# A nanobody against rebeccamycin O-methyltransferase

The nanobody covered a patch of rebeccamycin O-methyltransferase from Negativicutes made up of one face of a helix, neighboring beta strands and the loops around them. All structures were modelled, and the effect of each swap on binding was computed rather than measured.

Target sequence: MERREIVHNAYAVVGQLSKGYDGMMKNESLLGRLANRFFWQLRGPRYESFVRQAFQGLPEDFSGTLLEVPVGTGVLSLPHYQKMKAAKIVCLDYSEQMLAQAMASPAARGLHHVAFVRGDVGKLQYCDGSFDCVLSLNGLHAFPNKMAAFRETYRVLKKGGTFTGCCYIKGQKRITDLFVRAFCVPMGFFTPPFDTAESLEERLRSMYREVKVTRTGAFAGFVCRK

Starting nanobody: EVQLVESGGGVVQPGGSLRLSCAASGFTFSDYNMYWYRQAAGIERELIAAILSGGRKVYVDSVKGRFTISRDNSENTMYLQMNSLRAEDTGLYYCARQGNIQLLDYPDDFFIWGQGTLVTVSS

Modelled complex:
Amino acid sequence: MERREIVHNAYAVVGQLSKGYDGMMKNESLLGRLANRFFWQLRGPRYESFVRQAFQGLPEDFSGTLLEVPVGTGVLSLPHYQKMKAAKIVCLDYSEQMLAQAMASPAARGLHHVAFVRGDVGKLQYCDGSFDCVLSLNGLHAFPNKMAAFRETYRVLKKGGTFTGCCYIKGQKRITDLFVRAFCVPMGFFTPPFDTAESLEERLRSMYREVKVTRTGAFAGFVCRK
Amino acid sequence: EVQLVESGGGVVQPGGSLRLSCAASGFTFSDYNMYWYRQAAGIERELIAAILSGGRKVYVDSVKGRFTISRDNSENTMYLQMNSLRAEDTGLYYCARQGNIQLLDYPDDFFIWGQGTLVTVSS
């Protein structure tokens, strides 16, 4: 089975283990302290600001087509989609396990304008210029073929369309980078190589007309116009 | 033309069982995720179960352990085995397929629906 499915299965296993593992993590092992520090980055006001930034171009009255890659469990995005009833939204993930969790989520109830599709971001099944917006929340650092992911998300985006999201960047926080190398990569959550903030911005500016990259902690938010 | 035809609904006592079928035609059945939705009176349709093209099954909490979804790709048919039925399970049950979302500016409905089959659980 491919690395992408291994990554998503690892998230499911960690969720199961975290119930029995919380006491050990709280006993201040080095890995436990690093894990706590990493997970606080994913829950704090900084992270909420990246999610808010990603959705600035996706107001409640957005009526275009949107591709989210990867949707994961949908915890970050599905609540917003409940409000975006005029949109037509494709939620894509390679992992059927992640899609099943997203579809079972209370936040997915009644979302007739949202389709959950299995797919590979490195080889999307859509024509050039199919979407008004592509959203990627915390996916780019996990994809096994990042160059293909950048090319395919650009390809399926309409001229004038928006690519937005957030991802991990290396070189910002030494402790986070250590945790990524020691835990996230071996467990399959993150896949090298990683961009720095500078290399991510340079890459995006080589592809998109307008690019805004913001960074906070070990994460970057981006908004790009094709 | 894509068609979905549900059958197997009826009246049953609490604790009873029913088996719903959804006969599909007009597309390559094995390529698509398939869904069961339920609509109780005065409520919007809600997802209750799905079976993905790769075979993975999805259940919402209210039916987990009581309902079993399955598909037979050689017969182009999806099933919902409903056991331990409760009064709350009463409603109109719809088979659905993922709609065509690959057209540029004219996406169809994200779901293609059957006509529904009525299930009544009454004491």

Numbering runs sequentially along each chain, not by an antibody scheme. In the starting model, the binder's CDR2 lay against the target helix from Glu96 to Ala104, while CDR3 reached across the target's Lys88, His112, Val117 and Tyr126.

## CDR2 and the helix face

The first variant had lysine in place of Gly54 and methionine in place of Val58, both in CDR2. The glycine backbone had hydrogen-bonded to target Glu96, and the valine had rested against target Ala100, Met103 and Ala104. Predicted affinity decreased. The variant could not be placed reliably on the target. Either longer side chain may have crowded the helix, but their effects were not separated.

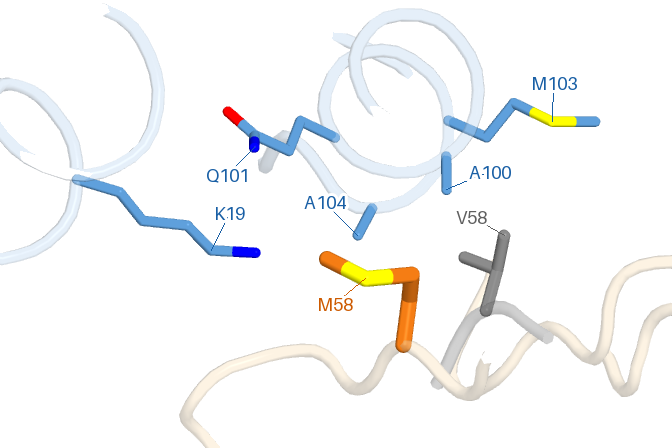
Methionine in place of binder Val58 near target Ala100, Met103 and Ala104, with the old side chain gray, the new one orange and target residues blue. Only one of the repeated predictions is pictured each time, with dashes for its possible hydrogen bonds; a bond that most other predictions lack is treated as absent in the text.

Asparagine in place of Gly54 was tried alone, again at the backbone contact with target Glu96. The swap was computed to be unfavorable, and no dependable binding geometry emerged. Glycine can adopt backbone angles that are costly for most residues, so this turn probably needed its flexibility or its small size.

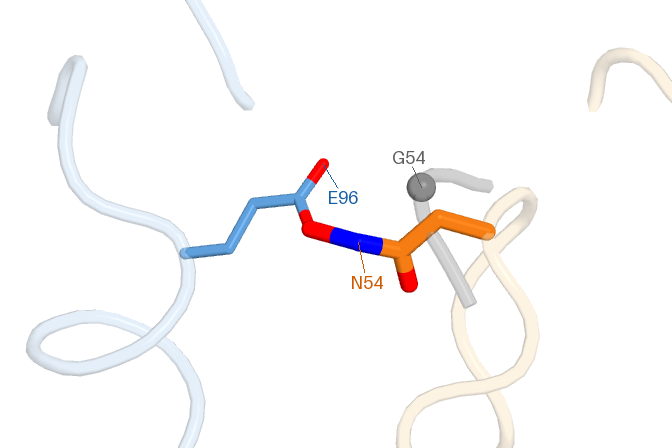
Asparagine in place of binder Gly54, beside target Glu96.

Next came lysine in place of Leu52 with tyrosine in place of Gly54. Both original residues had contacted target Glu96, and the leucine had also met target Met103. The modelled interaction got weaker. With the binder's position uncertain, the cause could only be inferred: a charge had replaced a hydrophobic contact, and the turn had again lost its glycine.

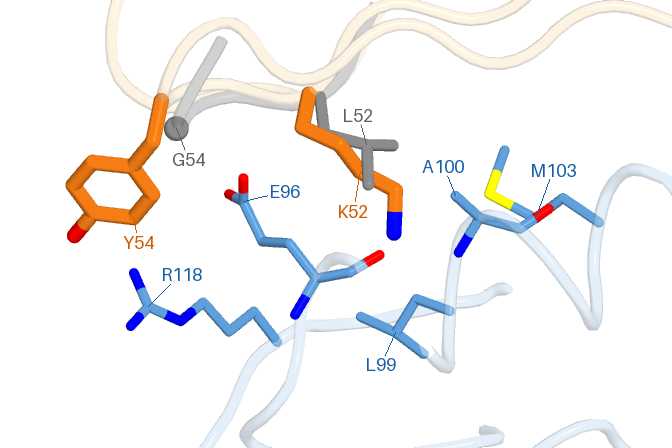
Lysine in place of binder Leu52 and tyrosine in place of Gly54, laid onto the earlier pose near target Glu96, Leu99 and Met103.

Another variant combined tyrosine in place of Leu52 with tryptophan in place of Pro107. The leucine had sat on the helix, while the CDR3 proline had leaned on target Lys88. The pair was predicted to diminish binding. No trustworthy contacts could be read, although either aromatic ring may have been too large for its site.

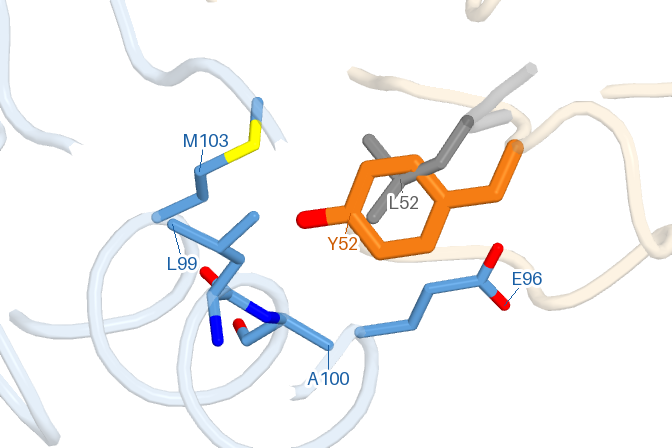
Tyrosine in place of binder Leu52, with target Glu96, Leu99, Ala100 and Met103.

Tyrosine in place of Leu52 was then paired with glutamate in place of Asp108, a CDR3 residue that had only grazed target Lys88. Predicted affinity again fell, and the docking was unresolved. The shared tyrosine suggested a poor fit against the helix, though it was never tested alone. The starting nanobody remained the best design so far.

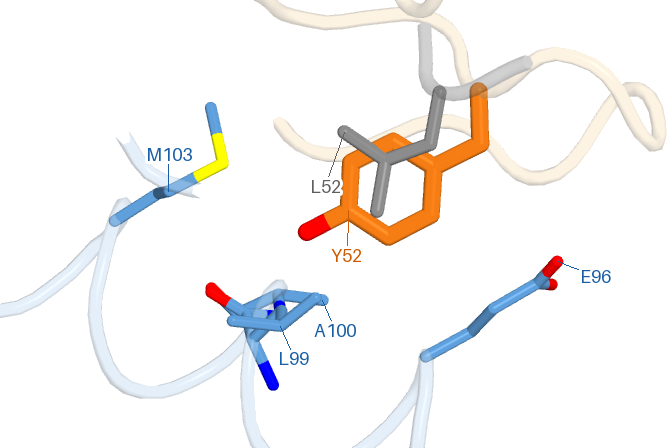
Target Glu96, Leu99, Ala100 and Met103 around tyrosine in place of binder Leu52.

## CDR3 along the strands and loops

Arginine in place of Phe111 changed a CDR3 residue whose ring had lain against target His112. Predicted affinity increased greatly, and this became the best design so far. The arginine hydrogen-bonded to the backbone of target Val114. Elsewhere, binder Ile101 gained contact with target Val117, and the backbones of binder Leu104 and Tyr106 bonded to target Lys88. Arginine's long side chain can donate hydrogen bonds to exposed carbonyls, and such an anchor probably helped seat the whole loop.

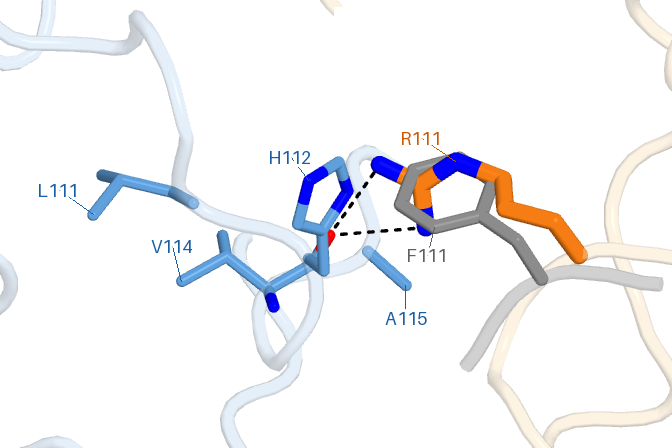
Arginine in place of binder Phe111, near target Leu111, His112, Val114 and Ala115.

On that background came isoleucine in place of Gln102. The glutamine had contacted target Gln125 and Tyr126 and hydrogen-bonded to the Gln125 backbone. This swap was computed to be unfavorable. Isoleucine only brushed target Gln125, suggesting that a branched hydrocarbon suited this loop less well than a polar amide.

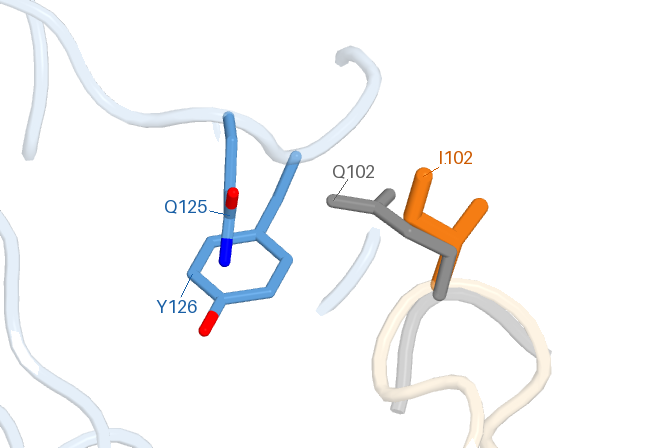
Isoleucine in place of binder Gln102, beside target Gln125 and Tyr126.

The next variant carried glycine in place of Leu103 and leucine in place of Tyr106. Leu103 had made no consistent target contact, and Tyr106 had bonded to target Lys88 through its backbone. The modelled interaction got stronger, and both swaps were carried forward. Binder Leu106 kept the backbone bond and nestled against target Thr65, Lys88 and Phe131, while the Gly103 backbone bonded to target Ser130. Binder Asp108 gained a salt bridge to target Lys88.

In exchange, binder Gln102 lost its bond to target Gln125 and its contact with Tyr126, and binder Leu104 lost its bond to target Lys88. The loop apparently resettled, perhaps through glycine's flexibility, leucine's fit or both.

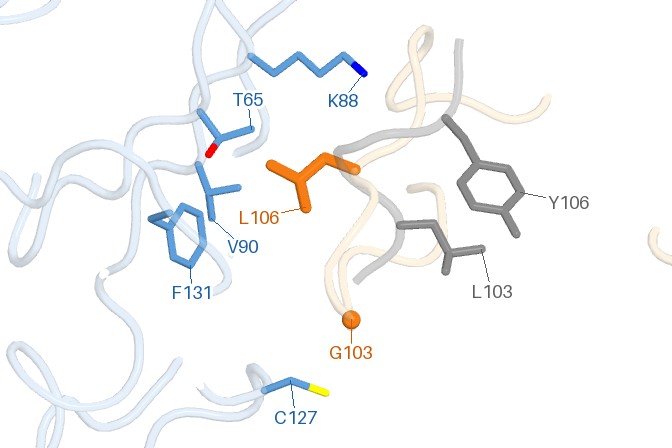
Leucine in place of binder Tyr106 and glycine in place of Leu103, with the old binder laid onto the new pose near target Thr65, Lys88 and Phe131.

Isoleucine in place of Asp108 altered the residue that now formed the salt bridge with target Lys88. It was predicted to diminish binding. Isoleucine still lay against the lysine but could not complement its charge, which likely explained the difference.

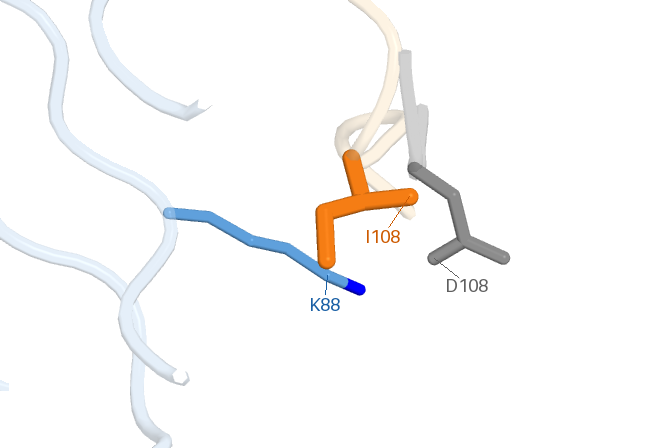
Isoleucine in place of binder Asp108, next to target Lys88.

Valine in place of Phe110 followed. The phenylalanine had spanned target Lys88, Ile89, His113, Val114 and Ala115. Predicted affinity decreased sharply, and the model no longer settled on a credible complex. Valine was probably too short to fill the space that the ring had occupied between the strands.

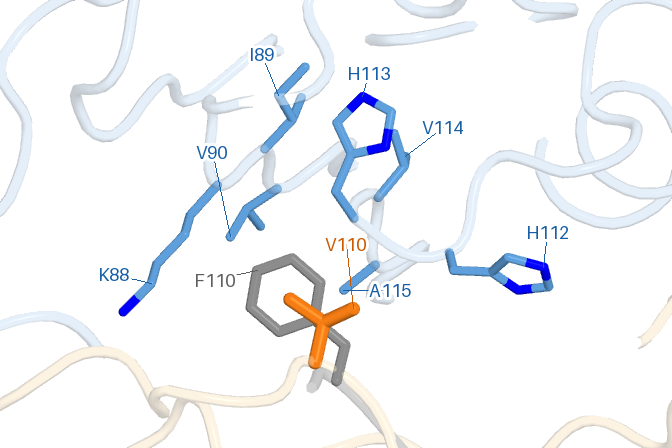
Valine in place of binder Phe110, among target Lys88, Ile89, His113, Val114 and Ala115.

## The CDR2 turn and the interface edges

Back in CDR2, a variant put proline in place of Ser53 and threonine in place of Arg56. The serine had skimmed target Glu96. The arginine had bonded to Glu96 through its backbone and stretched along target Glu96, Gln97 and Ala100. Together the swaps were predicted to boost binding, and both joined the best design so far.

Binder Thr56 kept the backbone bond and added a side-chain hydrogen bond to target Glu96, while Pro53 stayed peripheral. Binder Leu52 reached target Leu99, and binder Asn33 replaced Gln98 in bonding to the backbone of target Phe116. A hydroxyl suits a carboxylate, and proline may have steadied the turn, but neither swap was isolated.

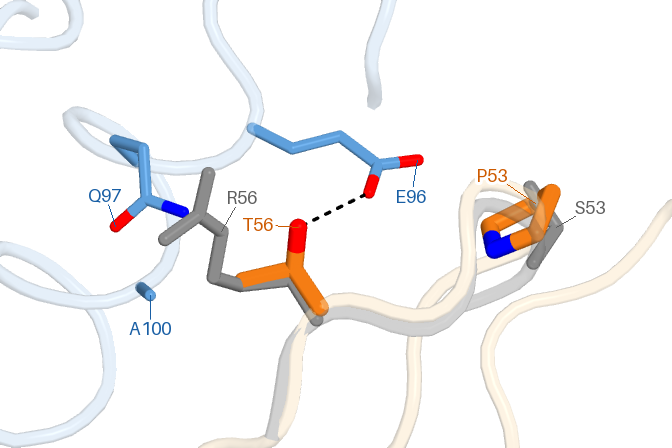
Threonine in place of binder Arg56 and proline in place of Ser53, near target Glu96, Gln97 and Ala100.

Arginine in place of Pro53 was combined with asparagine in place of Gln102. The proline had hardly met target Glu96, and the glutamine had rested on target Gln125. Predicted affinity was essentially unchanged, and neither swap was kept. Both new residues made only glancing contacts. Binder Asn33, Leu52 and Ile101 lost contacts, possibly offset in the framework, where Glu46 formed a salt bridge with target Arg109 and Leu47 met target Met103.

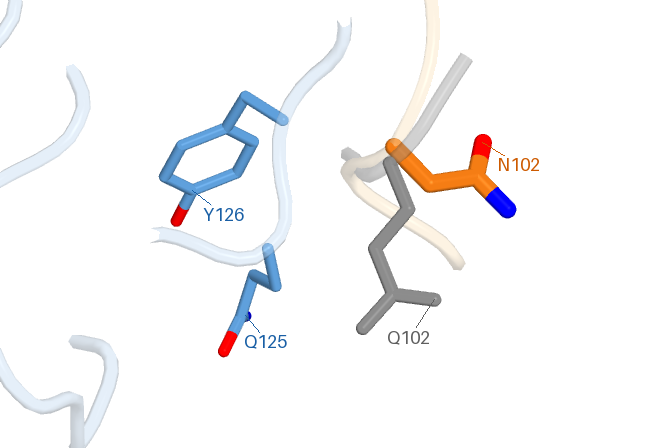
Asparagine in place of binder Gln102, with target Gln125 and Tyr126.

In CDR3, alanine in place of Leu106 came with tyrosine in place of Asp109. The leucine had contacted target Thr65 and Lys88, with a backbone bond to the latter, and the aspartate had brushed target His112. The modelled interaction held steady, so the variant was set aside. Binder Ala106 had no lasting contact, but Tyr109 reached target Val90, and the backbones of binder Leu104 and Arg45 bonded to target Lys88 and His112, respectively. These gains may have balanced the losses, which extended to binder Leu52 and Ile101.

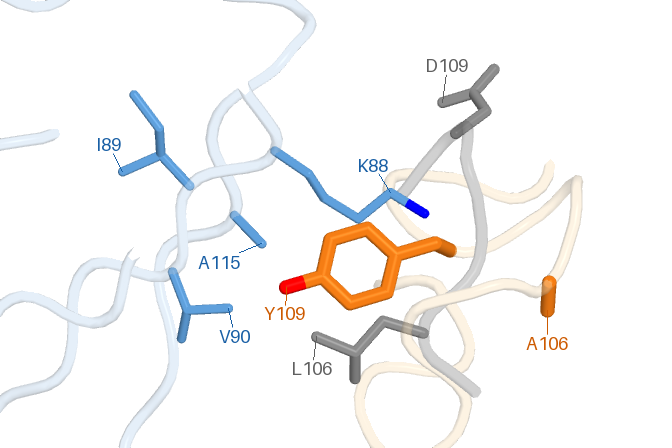
Alanine in place of binder Leu106 and tyrosine in place of Asp109, with the old binder laid onto the new pose near target Lys88, Ile89, Val90 and Ala115.

Valine in place of Leu104 shortened a side chain that had touched target Cys127. The swap was computed to be neutral and was not retained. Valine only skirted target Asp128, Gly129 and Ser130, while framework contacts appeared and binder Ile101 left target Val117. The leucine's own contact seemed dispensable.

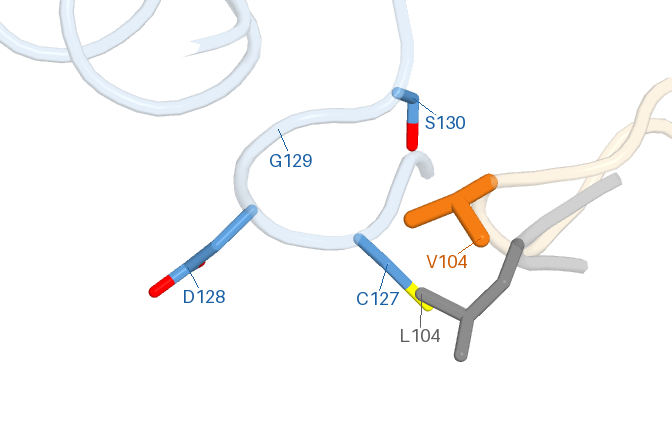
Valine in place of binder Leu104, beside target Cys127, Asp128, Gly129 and Ser130.

Another variant had serine in place of Val58 and glycine in place of Pro107. The valine had covered target Ala100, Met103 and Ala104, while the proline by now only grazed target Lys88. Predicted binding stayed about level, and the best design so far stood. Binder Ser58 touched target Ala100 and hydrogen-bonded to its backbone, and the Gly107 backbone bonded to target Lys88. New polar contacts plausibly made up for the smaller hydrophobic surface.

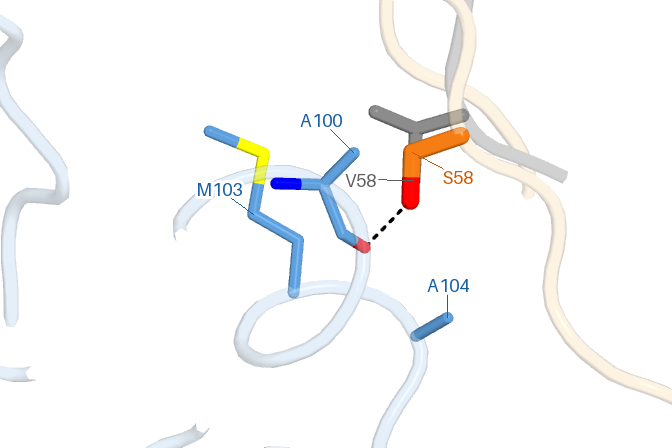
Serine in place of binder Val58, near target Ala100, Met103 and Ala104.

Proline in place of Gly55 was tried with arginine in place of Thr56. The glycine had been at the fringe of target Glu96, which the threonine held through both backbone and side chain. The modelled interaction got much weaker. Binder Arg56 kept the backbone bond but not the side-chain one, and Leu52 lost target Leu99. Since earlier designs had accommodated arginine here, strain from proline in the turn may have added to the loss.

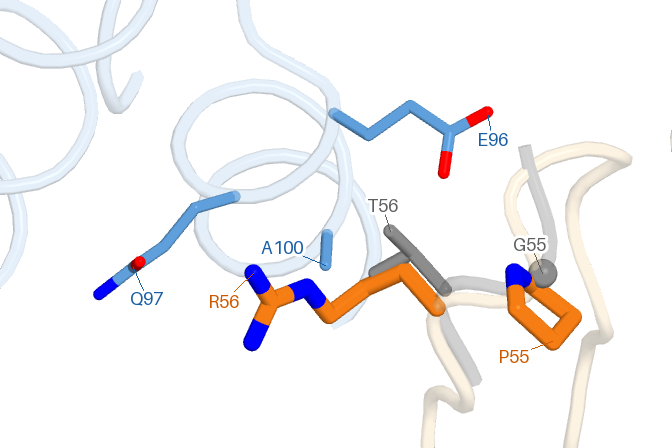
Arginine in place of binder Thr56 and proline in place of Gly55, with target Glu96, Gln97 and Ala100.

Leucine in place of Ile101 was paired with isoleucine in place of Leu104. Ile101 had lain across target Val90, Ala115 and Val117, and Leu104 against target Cys127. Predicted affinity showed no clear change, and the swaps were not adopted. Binder Leu101 retained only target Val90, and Ile104 had no stable partner. Binder Arg45 and Leu47 gained contacts, but whether these explained the even result was unclear.

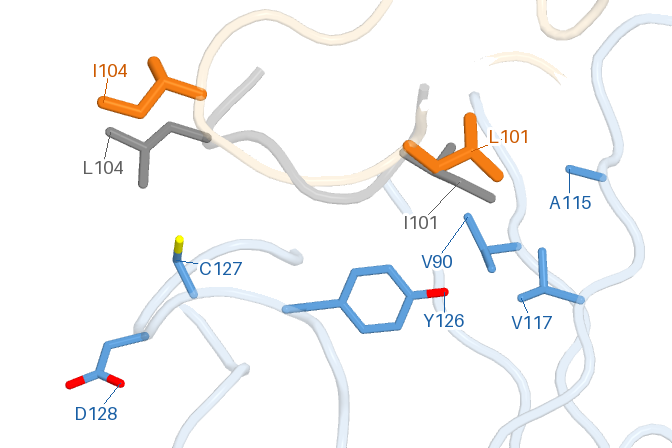
Leucine in place of binder Ile101 and isoleucine in place of Leu104, near target Val90, Ala115, Val117 and Cys127.

## The whole interface

The overall best design carried proline in place of Ser53, threonine in place of Arg56, glycine in place of Leu103, leucine in place of Tyr106 and arginine in place of Phe111. Its interface was modelled with confidence, and its predicted binding was far stronger than that of the starting nanobody.

Final nanobody: EVQLVESGGGVVQPGGSLRLSCAASGFTFSDYNMYWYRQAAGIERELIAAILPGGTKVYVDSVKGRFTISRDNSENTMYLQMNSLRAEDTGLYYCARQGNIQGLDLPDDFRIWGQGTLVTVSS

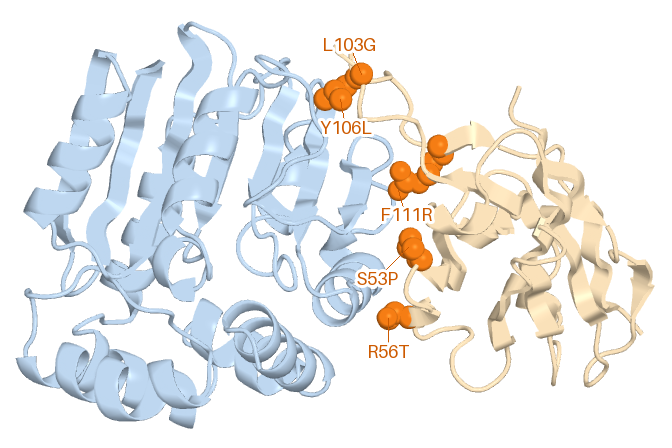
The final complex, with the target pale blue, the binder pale orange and the side chains that differ from the start as orange spheres.

Along the strands, the predictions favored a binder with a broad aromatic ring at position 110 and an arginine at 111 that reached the backbone of target Val114. Around target Lys88, they favored an acidic side chain at binder position 108 and a backbone hydrogen bond from CDR3, with Gly103 and Leu106 helpful as a pair. At the helix, they favored binder Leu52 against target Met103, and a turn containing Gly54 and Gly55, with Thr56 offering a hydroxyl to target Glu96.

Binder position 104 tolerated other aliphatic residues, and positions 53, 58, 101, 106, 107 and 109 accepted certain paired swaps without predicted gain. The predictions argued against shrinking binder Phe110, putting a branched hydrocarbon at 102 or 108, or replacing Gly54. On the less direct evidence of paired swaps, they also disfavored proline at 55 and a charged or aromatic side chain at 52.